The target is a restriction endonuclease from Halobacteriales, or possibly one domain of it.

Target sequence: MDVVGHADEHFVAVELEWRRADPVNNTAKLLYYVDEGELDDYDRISVFQVFTGYYDLASGGISSKREIAEFVGDVAADSFSQVSFSPVTFGLEPPKRGGEWPEEWEAVAEETVEKIVRRV

Starting antibody Fv, numbered sequentially along each chain: VH: QVQLLESGGGLVQPGGSLRLSCAASGFSIIDINMSWVRQAPGKGLEWVSGINANGDKTYYADSVKGRFTISRDNSKNTLYLQMNSLRAEDTAVYYCARLPPQKGKRKVKYYWGQGTLVTVSS VL: QSVLTQPPSASGTPGQRVTISCSGSSSNIGKYGVSWYQQLPGTAPKLLIYKNNQRPSGVPDRFSGSKSGTSASLAISGLQSEDEADYYCSAREGSNYIYVFGGGTKLTVL

Folding the sequences together gives this model.
């Protein structure tokens, strides 16, 4: 989990998927912890998985890597009564090695944070 | 000052319906799971139904599945149990509760109501 | 036909130690933990033990709990007349918000 917050009964995790080849791995680790009861003392667990434009296809739509990660997230939300799982799009592709972020990255980051806060 | 208070119990004919309410005071139910537990006269405790904090997942004991509906209204800080097609064997004291966690390191609060009696009799 | 199995009765004399067993399965006690409730006549249940062996504030330390595999035990040492009550074990069933109870044990203090 990349960013974690909590209040009394509510555990919030934000998972950032920049260029990860296997974005499902973070979800699998969280599910293991939930299944083992490590978060049993939180009645509400909200997971936001943030995917960059790296997972967008040039032809339109989303990559199979993201589709599989969202499927696993849906299964997690169906299987664990305290878990909600929300995919969130970060509307820019990260630069390749040595590149710079596009100028609008800060505005896109602010927009992404607002999407998450609205849903917490 | 903290309490769960059930209401809506009473005498009803078989096949009838009742709606139980459970009002929480001194704490908020918004982020917690809630349950109904019942006890028939002279019998043991039976978990009846549960609802998650979000309110989008509900669970029922086989004995009541299809007949009872649990719901919550977080704005009223209240849990409900709609009981339809009531049978004699549904006669019991009904408690609302927040049952304790089975694992984890945090100390959390648990709560039980006082109970409300439902009698299903001709 | 309780999911968790308890003896229907137990007895002891003041000062003795009494144990009450609770038998479950790998999907409840074996995977999670157990809670124990005391119910005095005419009252709501009171939590006695949770997470196998944790006592809430106000519960005397003569009450203790343990778990081994899919079974659990409540022990009451220094038995007193006010311990005469019904005792229930409870556990979470599976990964969802579903609970199960034992059939209850009526403890008599002789």

Every structure and every change in binding described here is predicted, not measured.

## Light-chain Gly94Arg

Light-chain Gly94, in CDR-L3, has no steady contact with the target. Does a long, positively charged arginine make a difference there?

The variant comes out about level with its parent, the starting design, and is set aside. Its modelled placement is too uncertain to show what the arginine touches.

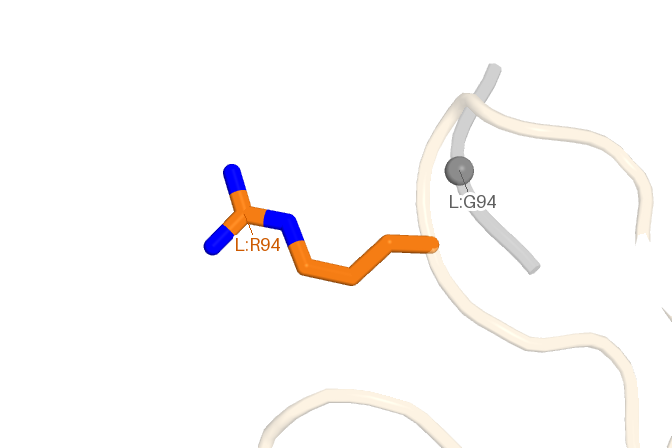
Light-chain Gly94Arg, old side chain gray and new one orange, with no target residue (blue in these close-ups) near enough to draw. Only one of the repeated predictions is pictured each time, with dashes for its possible hydrogen bonds; some don't hold up in repeat predictions, and the text doesn't count them.

## Heavy-chain Gly104Thr

In CDR-H3, heavy-chain Gly104 only grazes target Gly37, Glu38 and Asp41. What does threonine, with its hydroxyl group, do in its place?

The prediction is essentially unchanged, so the parent stays. Thr104 hydrogen-bonds to target Asp41, and heavy-chain Lys105 and Arg106 gain salt bridges, but light-chain Arg92 loses its bridge to target Asp40. The gains and losses may cancel.

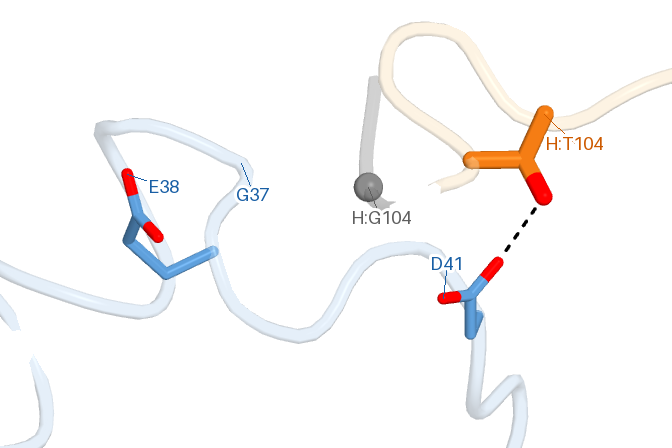
Heavy-chain Gly104Thr beside target Gly37, Glu38 and Asp41.

## Heavy-chain Gly104Tyr + Lys105His

Next to the same glycine, heavy-chain Lys105 hydrogen-bonds through its backbone to target Asp41. How does the loop fare with rings at both positions?

This variant comes out behind in the prediction and is dropped. No reliable pose emerges to explain why, though crowding by tyrosine or the loss of a positive charge near acidic target residues could contribute.

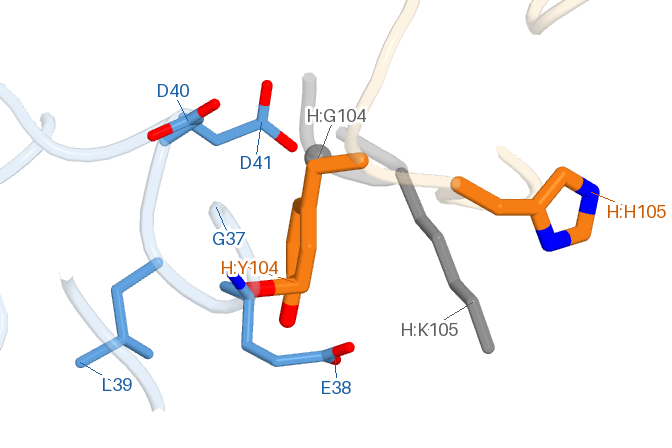
Heavy-chain Gly104Tyr + Lys105His with the target loop from Gly37 to Asp41.

## Light-chain Gly94Arg + Ser95Tyr

Light-chain Ser95 rests against target Phe80, while its neighbour Gly94 has no steady partner. What happens when arginine at 94 arrives together with tyrosine at 95?

The pair comes out ahead in the prediction and becomes the parent. Arg94 forms a salt bridge with target Asp35, Tyr95 lies against Phe80, and light-chain Lys31 gains a bridge to target Glu36. Charge pairing and a broader aromatic contact are both plausible reasons. Arginine alone made little difference, so tyrosine seems to be needed, whether it acts directly or helps to position the arginine.

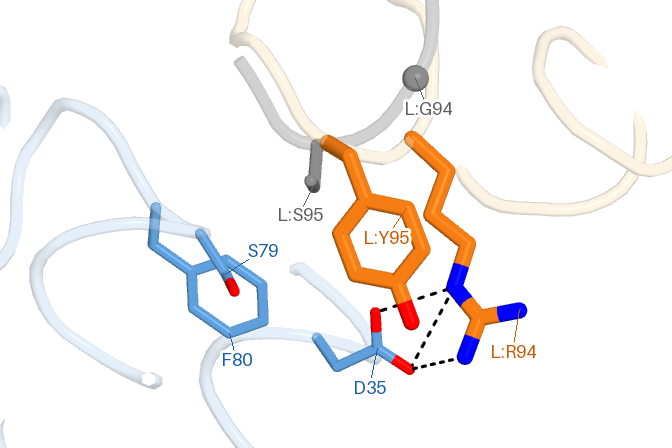
Light-chain Gly94Arg + Ser95Tyr with target Asp35, Ser79 and Phe80.

## Heavy-chain Asn33Arg

Heavy-chain Asn33, in CDR-H1, sits against target Asp43 and hydrogen-bonds to it through the backbone. How does arginine compare with this neutral amide?

Arginine comes out ahead in the prediction and is carried forward. It preserves both contacts, adds a salt bridge to Asp43 and reaches the backbone of target Asp40. Its charge and length probably suit this acidic loop, although heavy-chain Ile32 and Val108 lose some packing.

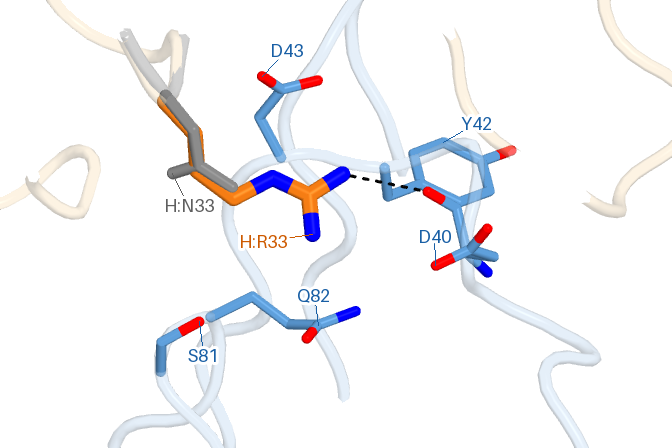
Heavy-chain Asn33Arg among target Asp40, Tyr42, Asp43, Ser81 and Gln82.

## Heavy-chain Ile32Lys + Gly104Thr

Heavy-chain Ile32 makes only glancing contact with target Glu9 and Asp43, as Gly104 does with target Gly37 and Asp41. What follows from placing lysine at the first position and threonine at the second?

The prediction puts this variant ahead, and both replacements join the parent. Lys32 packs against Glu9 and forms a salt bridge with it, while heavy-chain Arg98 gives up its own bridge to that residue. Thr104 again hydrogen-bonds to Asp41. Both give an acidic side chain a polar partner, which may explain the gain. Threonine alone was neutral in an earlier parent, but the credit cannot be divided in this one.

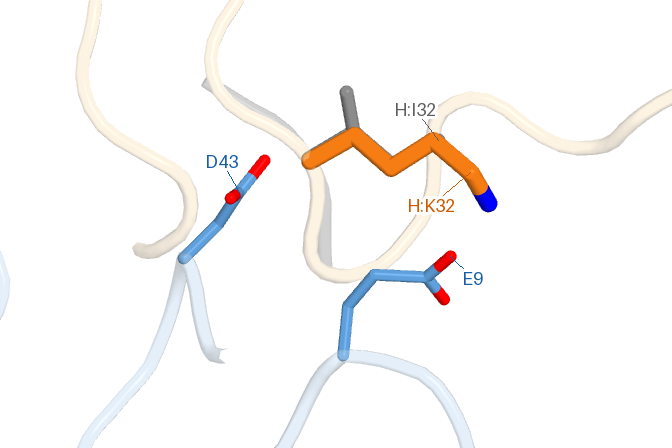
Heavy-chain Ile32Lys with target Glu9 and Asp43.

## Light-chain Tyr95Ser

Light-chain Tyr95 now leans on target Phe80 and shares a backbone-to-backbone hydrogen bond with Ser81. What if it returns to serine while Arg94 stays?

The variant falls far behind in the prediction, and tyrosine is retained. Serine merely brushes target Ser81, and several heavy-chain contacts disappear too. This isolates a contribution from the tyrosine, whose ring probably helps seat the whole antibody by resting on Phe80.

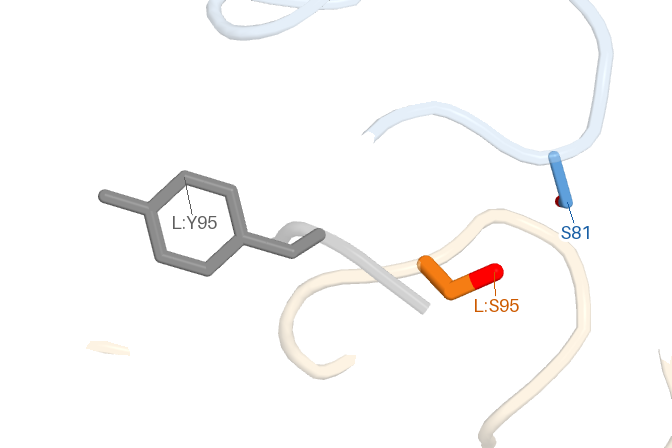
Light-chain Tyr95Ser near target Ser81, with the parent laid onto the variant's pose.

## Heavy-chain Arg98Phe

At the start of CDR-H3, heavy-chain Arg98 forms a salt bridge with target Asp43. How does an uncharged aromatic ring do here?

Phenylalanine comes out behind in the prediction, so arginine stays. The ring finds no lasting partner, and light-chain Tyr95 loses its contacts with target Phe80 and Ser81. The likely cost is the removal of a positive charge beside Asp43.

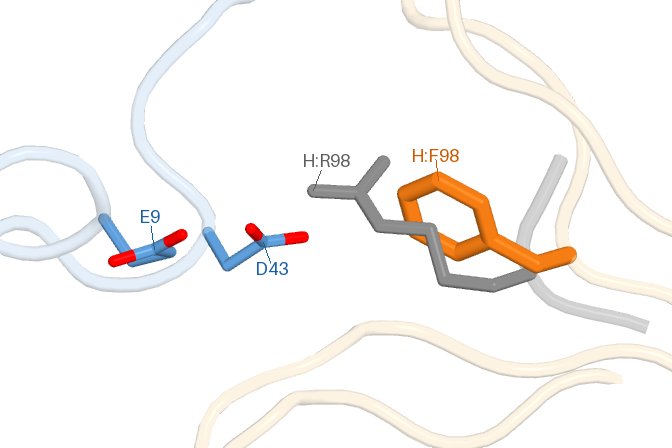
Heavy-chain Arg98Phe with target Glu9 and Asp43.

## Light-chain Arg94Tyr

Light-chain Arg94 pairs its charge with target Asp35. What is the effect of tyrosine, which is neutral but can donate a hydrogen bond?

The prediction leaves this variant far behind, and it is discarded. Tyr94 hardly reaches Asp35, and light-chain Tyr95 and Asn96 lose their backbone hydrogen bonds to target Ser81. The salt bridge may therefore also hold the neighbouring stretch of CDR-L3 in position.

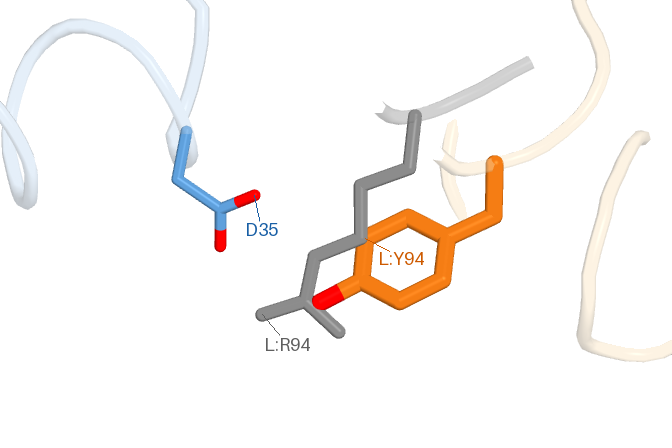
Light-chain Arg94Tyr beside target Asp35.

## Light-chain Tyr97Ile

Light-chain Tyr97 hydrogen-bonds to target Asp40 and lies against both Asp40 and Gln82. What changes with a shorter, purely hydrophobic isoleucine?

It comes out behind in the prediction and is not kept. Ile97 touches target Ser81 instead, while the backbone bonds from light-chain Tyr95 and Asn96 to that serine are lost. This polar patch seems to suit tyrosine's reach and hydroxyl group.

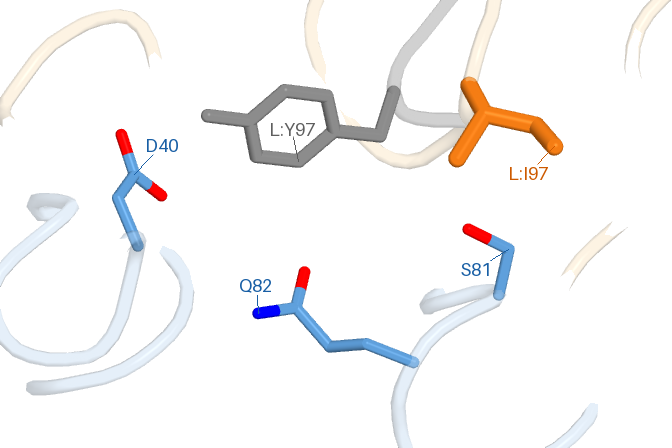
Light-chain Tyr97Ile with target Asp40, Ser81 and Gln82.

## Heavy-chain Asp31Asn

Heavy-chain Asp31 touches target His10 and forms a salt bridge with Arg44. Against a largely acidic surface, what comes of removing this negative charge while keeping nearly the same shape?

The variant comes out far behind in the prediction, so aspartate remains. Asn31 contacts target Tyr32 and Tyr33, outside the parent's site, which suggests that the modelled antibody has shifted. The pairing with target Arg44 probably helps fix its orientation.

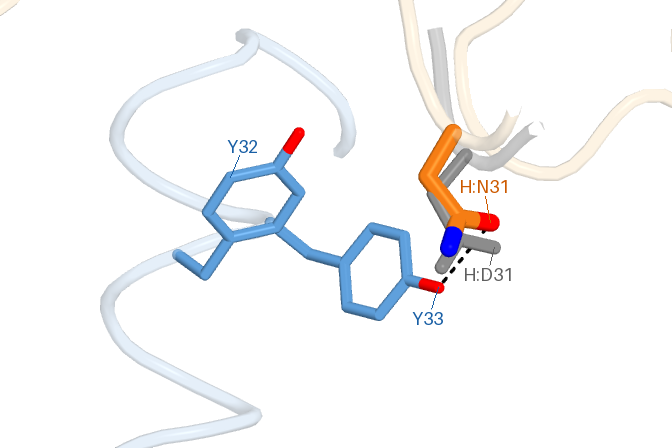
Heavy-chain Asp31Asn with target Tyr32 and Tyr33, the parent laid onto the variant's pose.

## Light-chain Arg94Phe

The parent still has light-chain Arg94 bridged to target Asp35. How does phenylalanine, a ring with no hydroxyl, fare in that spot?

It lands far behind in the prediction, leaving the parent unchanged. Phe94 makes no steady contact, and the backbone bond between light-chain Tyr95 and target Ser81 is lost again. With both aromatic replacements trailing, bulk appears to be no substitute for a flexible, positive side chain.

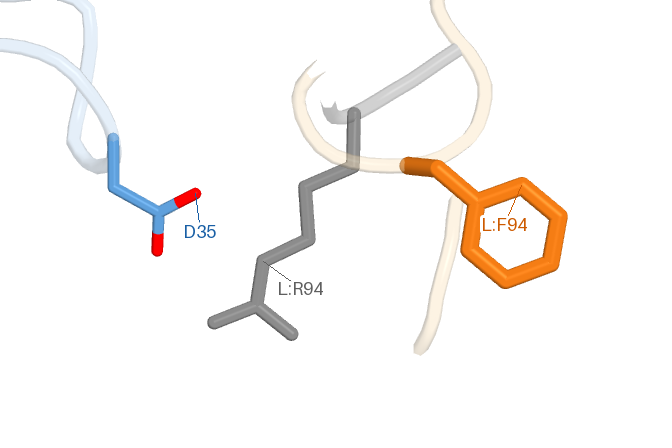
Light-chain Arg94Phe beside target Asp35.

## Light-chain Asn96Thr

Light-chain Asn96 uses its backbone to hydrogen-bond to target Ser81. Does changing its side chain to threonine matter?

The variant comes out ahead in the prediction and becomes the parent. Thr96 makes the same backbone bond. Elsewhere, light-chain Tyr32 gains a hydrogen bond to target Asp35, while heavy-chain Arg33 and Lys57 lose salt bridges to target Asp43 and Asp78. These contacts do not clearly explain the gain, though the branched threonine may steady the loop.

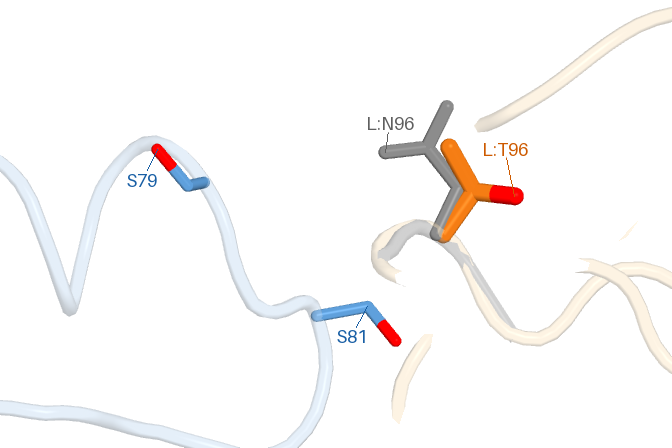
Light-chain Asn96Thr with target Ser79 and Ser81.

## Heavy-chain Arg106Leu

Heavy-chain Arg106, in CDR-H3, hydrogen-bonds to the backbone of target Asp8 and rests on Asp41. What happens with a nonpolar leucine there?

In the prediction, leucine comes out behind, and arginine is retained. Leu106 only skims Asp41, and heavy-chain Asp31, Lys32 and Pro101 lose packing contacts, although some salt bridges return elsewhere. Leucine probably lacks the length and hydrogen-bond donors to link the two target loops.

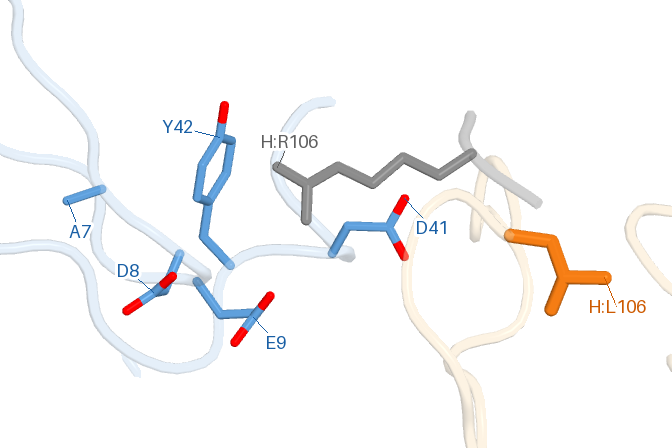
Heavy-chain Arg106Leu among target Ala7, Asp8, Glu9, Asp41 and Tyr42.

## Heavy-chain Arg33Asp

In the current parent, heavy-chain Arg33 holds target Asp43 through packing and a backbone hydrogen bond. What does reversing its charge do?

The prediction places the variant far behind, and it is dropped. Its pose is too uncertain for contacts to be read, but repulsion from target Asp40 and Asp43 is a reasonable inference. That fits the order at this position, where positive arginine also came out ahead of neutral asparagine.

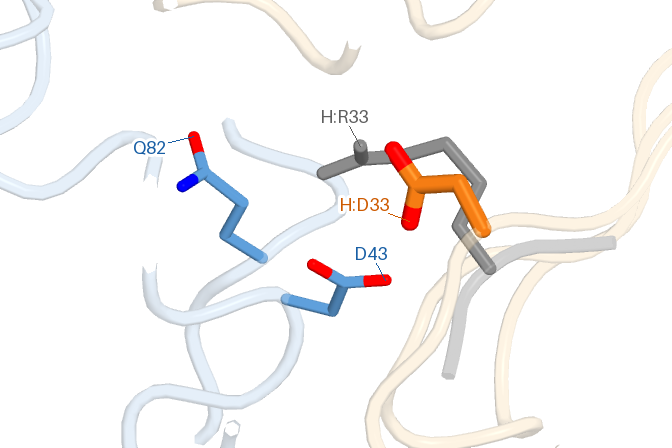
Heavy-chain Arg33Asp with target Asp43 and Gln82, the variant laid onto the parent's pose.

## Light-chain Tyr32Arg

Light-chain Tyr32, in CDR-L1, hydrogen-bonds to both the backbone and the side chain of target Asp35. How does arginine do beside this acidic residue?

It comes out far behind in the prediction, so tyrosine stays. Arg32 keeps only the bond to the backbone and forms no salt bridge with Asp35. Light-chain Lys31 and Arg94 already pair with that aspartate, so another positive charge may crowd them while sacrificing a well-placed hydroxyl.

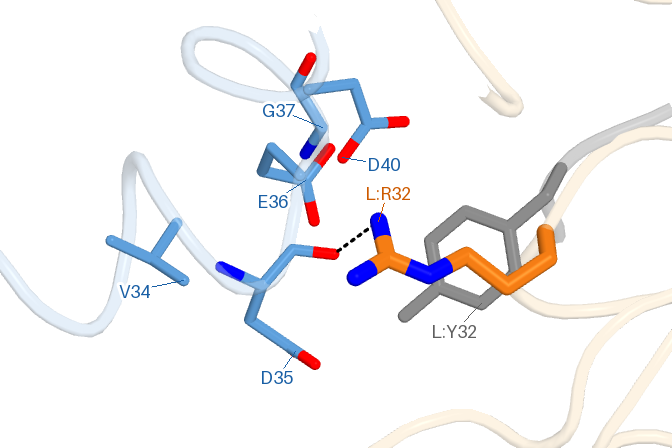
Light-chain Tyr32Arg with target Val34, Asp35, Glu36, Gly37 and Asp40.

## What the predictions favor

The best design carries heavy-chain Ile32Lys + Asn33Arg + Gly104Thr and light-chain Gly94Arg + Ser95Tyr + Asn96Thr. It comes out far ahead of the starting antibody in the prediction, with a confidently modelled interface.

Its sequence: VH: QVQLLESGGGLVQPGGSLRLSCAASGFSIIDKRMSWVRQAPGKGLEWVSGINANGDKTYYADSVKGRFTISRDNSKNTLYLQMNSLRAEDTAVYYCARLPPQKTKRKVKYYWGQGTLVTVSS VL: QSVLTQPPSASGTPGQRVTISCSGSSSNIGKYGVSWYQQLPGTAPKLLIYKNNQRPSGVPDRFSGSKSGTSASLAISGLQSEDEADYYCSARERYTYIYVFGGGTKLTVL

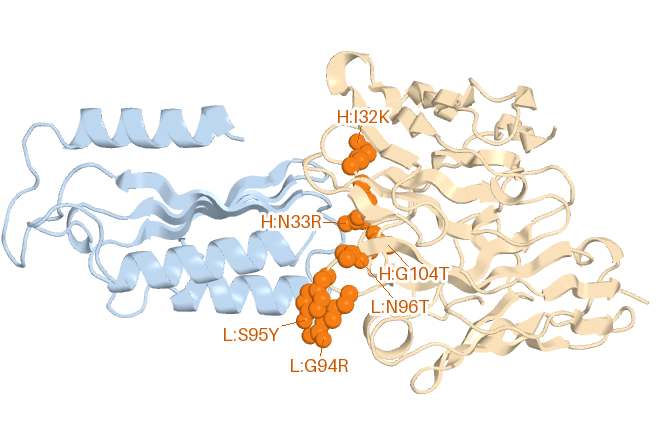
The whole final complex, target pale blue and binder pale orange, with side chains that differ from the start as orange spheres.

The predictions favor long, positive side chains placed at particular points on this acidic surface: light-chain Arg94 at target Asp35, heavy-chain Arg33 and Arg98 at target Asp43, and heavy-chain Arg106 between target Asp8 and Asp41. Heavy-chain Lys32 and Thr104, facing target Glu9 and Asp41, are supported only as a pair. Opposite target Arg44 the preference reverses, and heavy-chain position 31 does best keeping its negative aspartate.

They also favor light-chain tyrosines, with Tyr95 lying against target Phe80, and Tyr32 and Tyr97 hydrogen-bonding to target Asp35 and Asp40. Threonine is preferred to asparagine at light-chain 96, where the CDR-L3 backbone meets target Ser81.

The predictions argue against trading the contacting arginines for aromatic or hydrophobic residues, shrinking light-chain Tyr95 or Tyr97, placing an acid at heavy-chain 33, or putting rings at heavy-chain 104 and 105 together. Nor is positive charge rewarded everywhere: at light-chain 32, whose acidic partner is already paired, the neutral tyrosine is much preferred.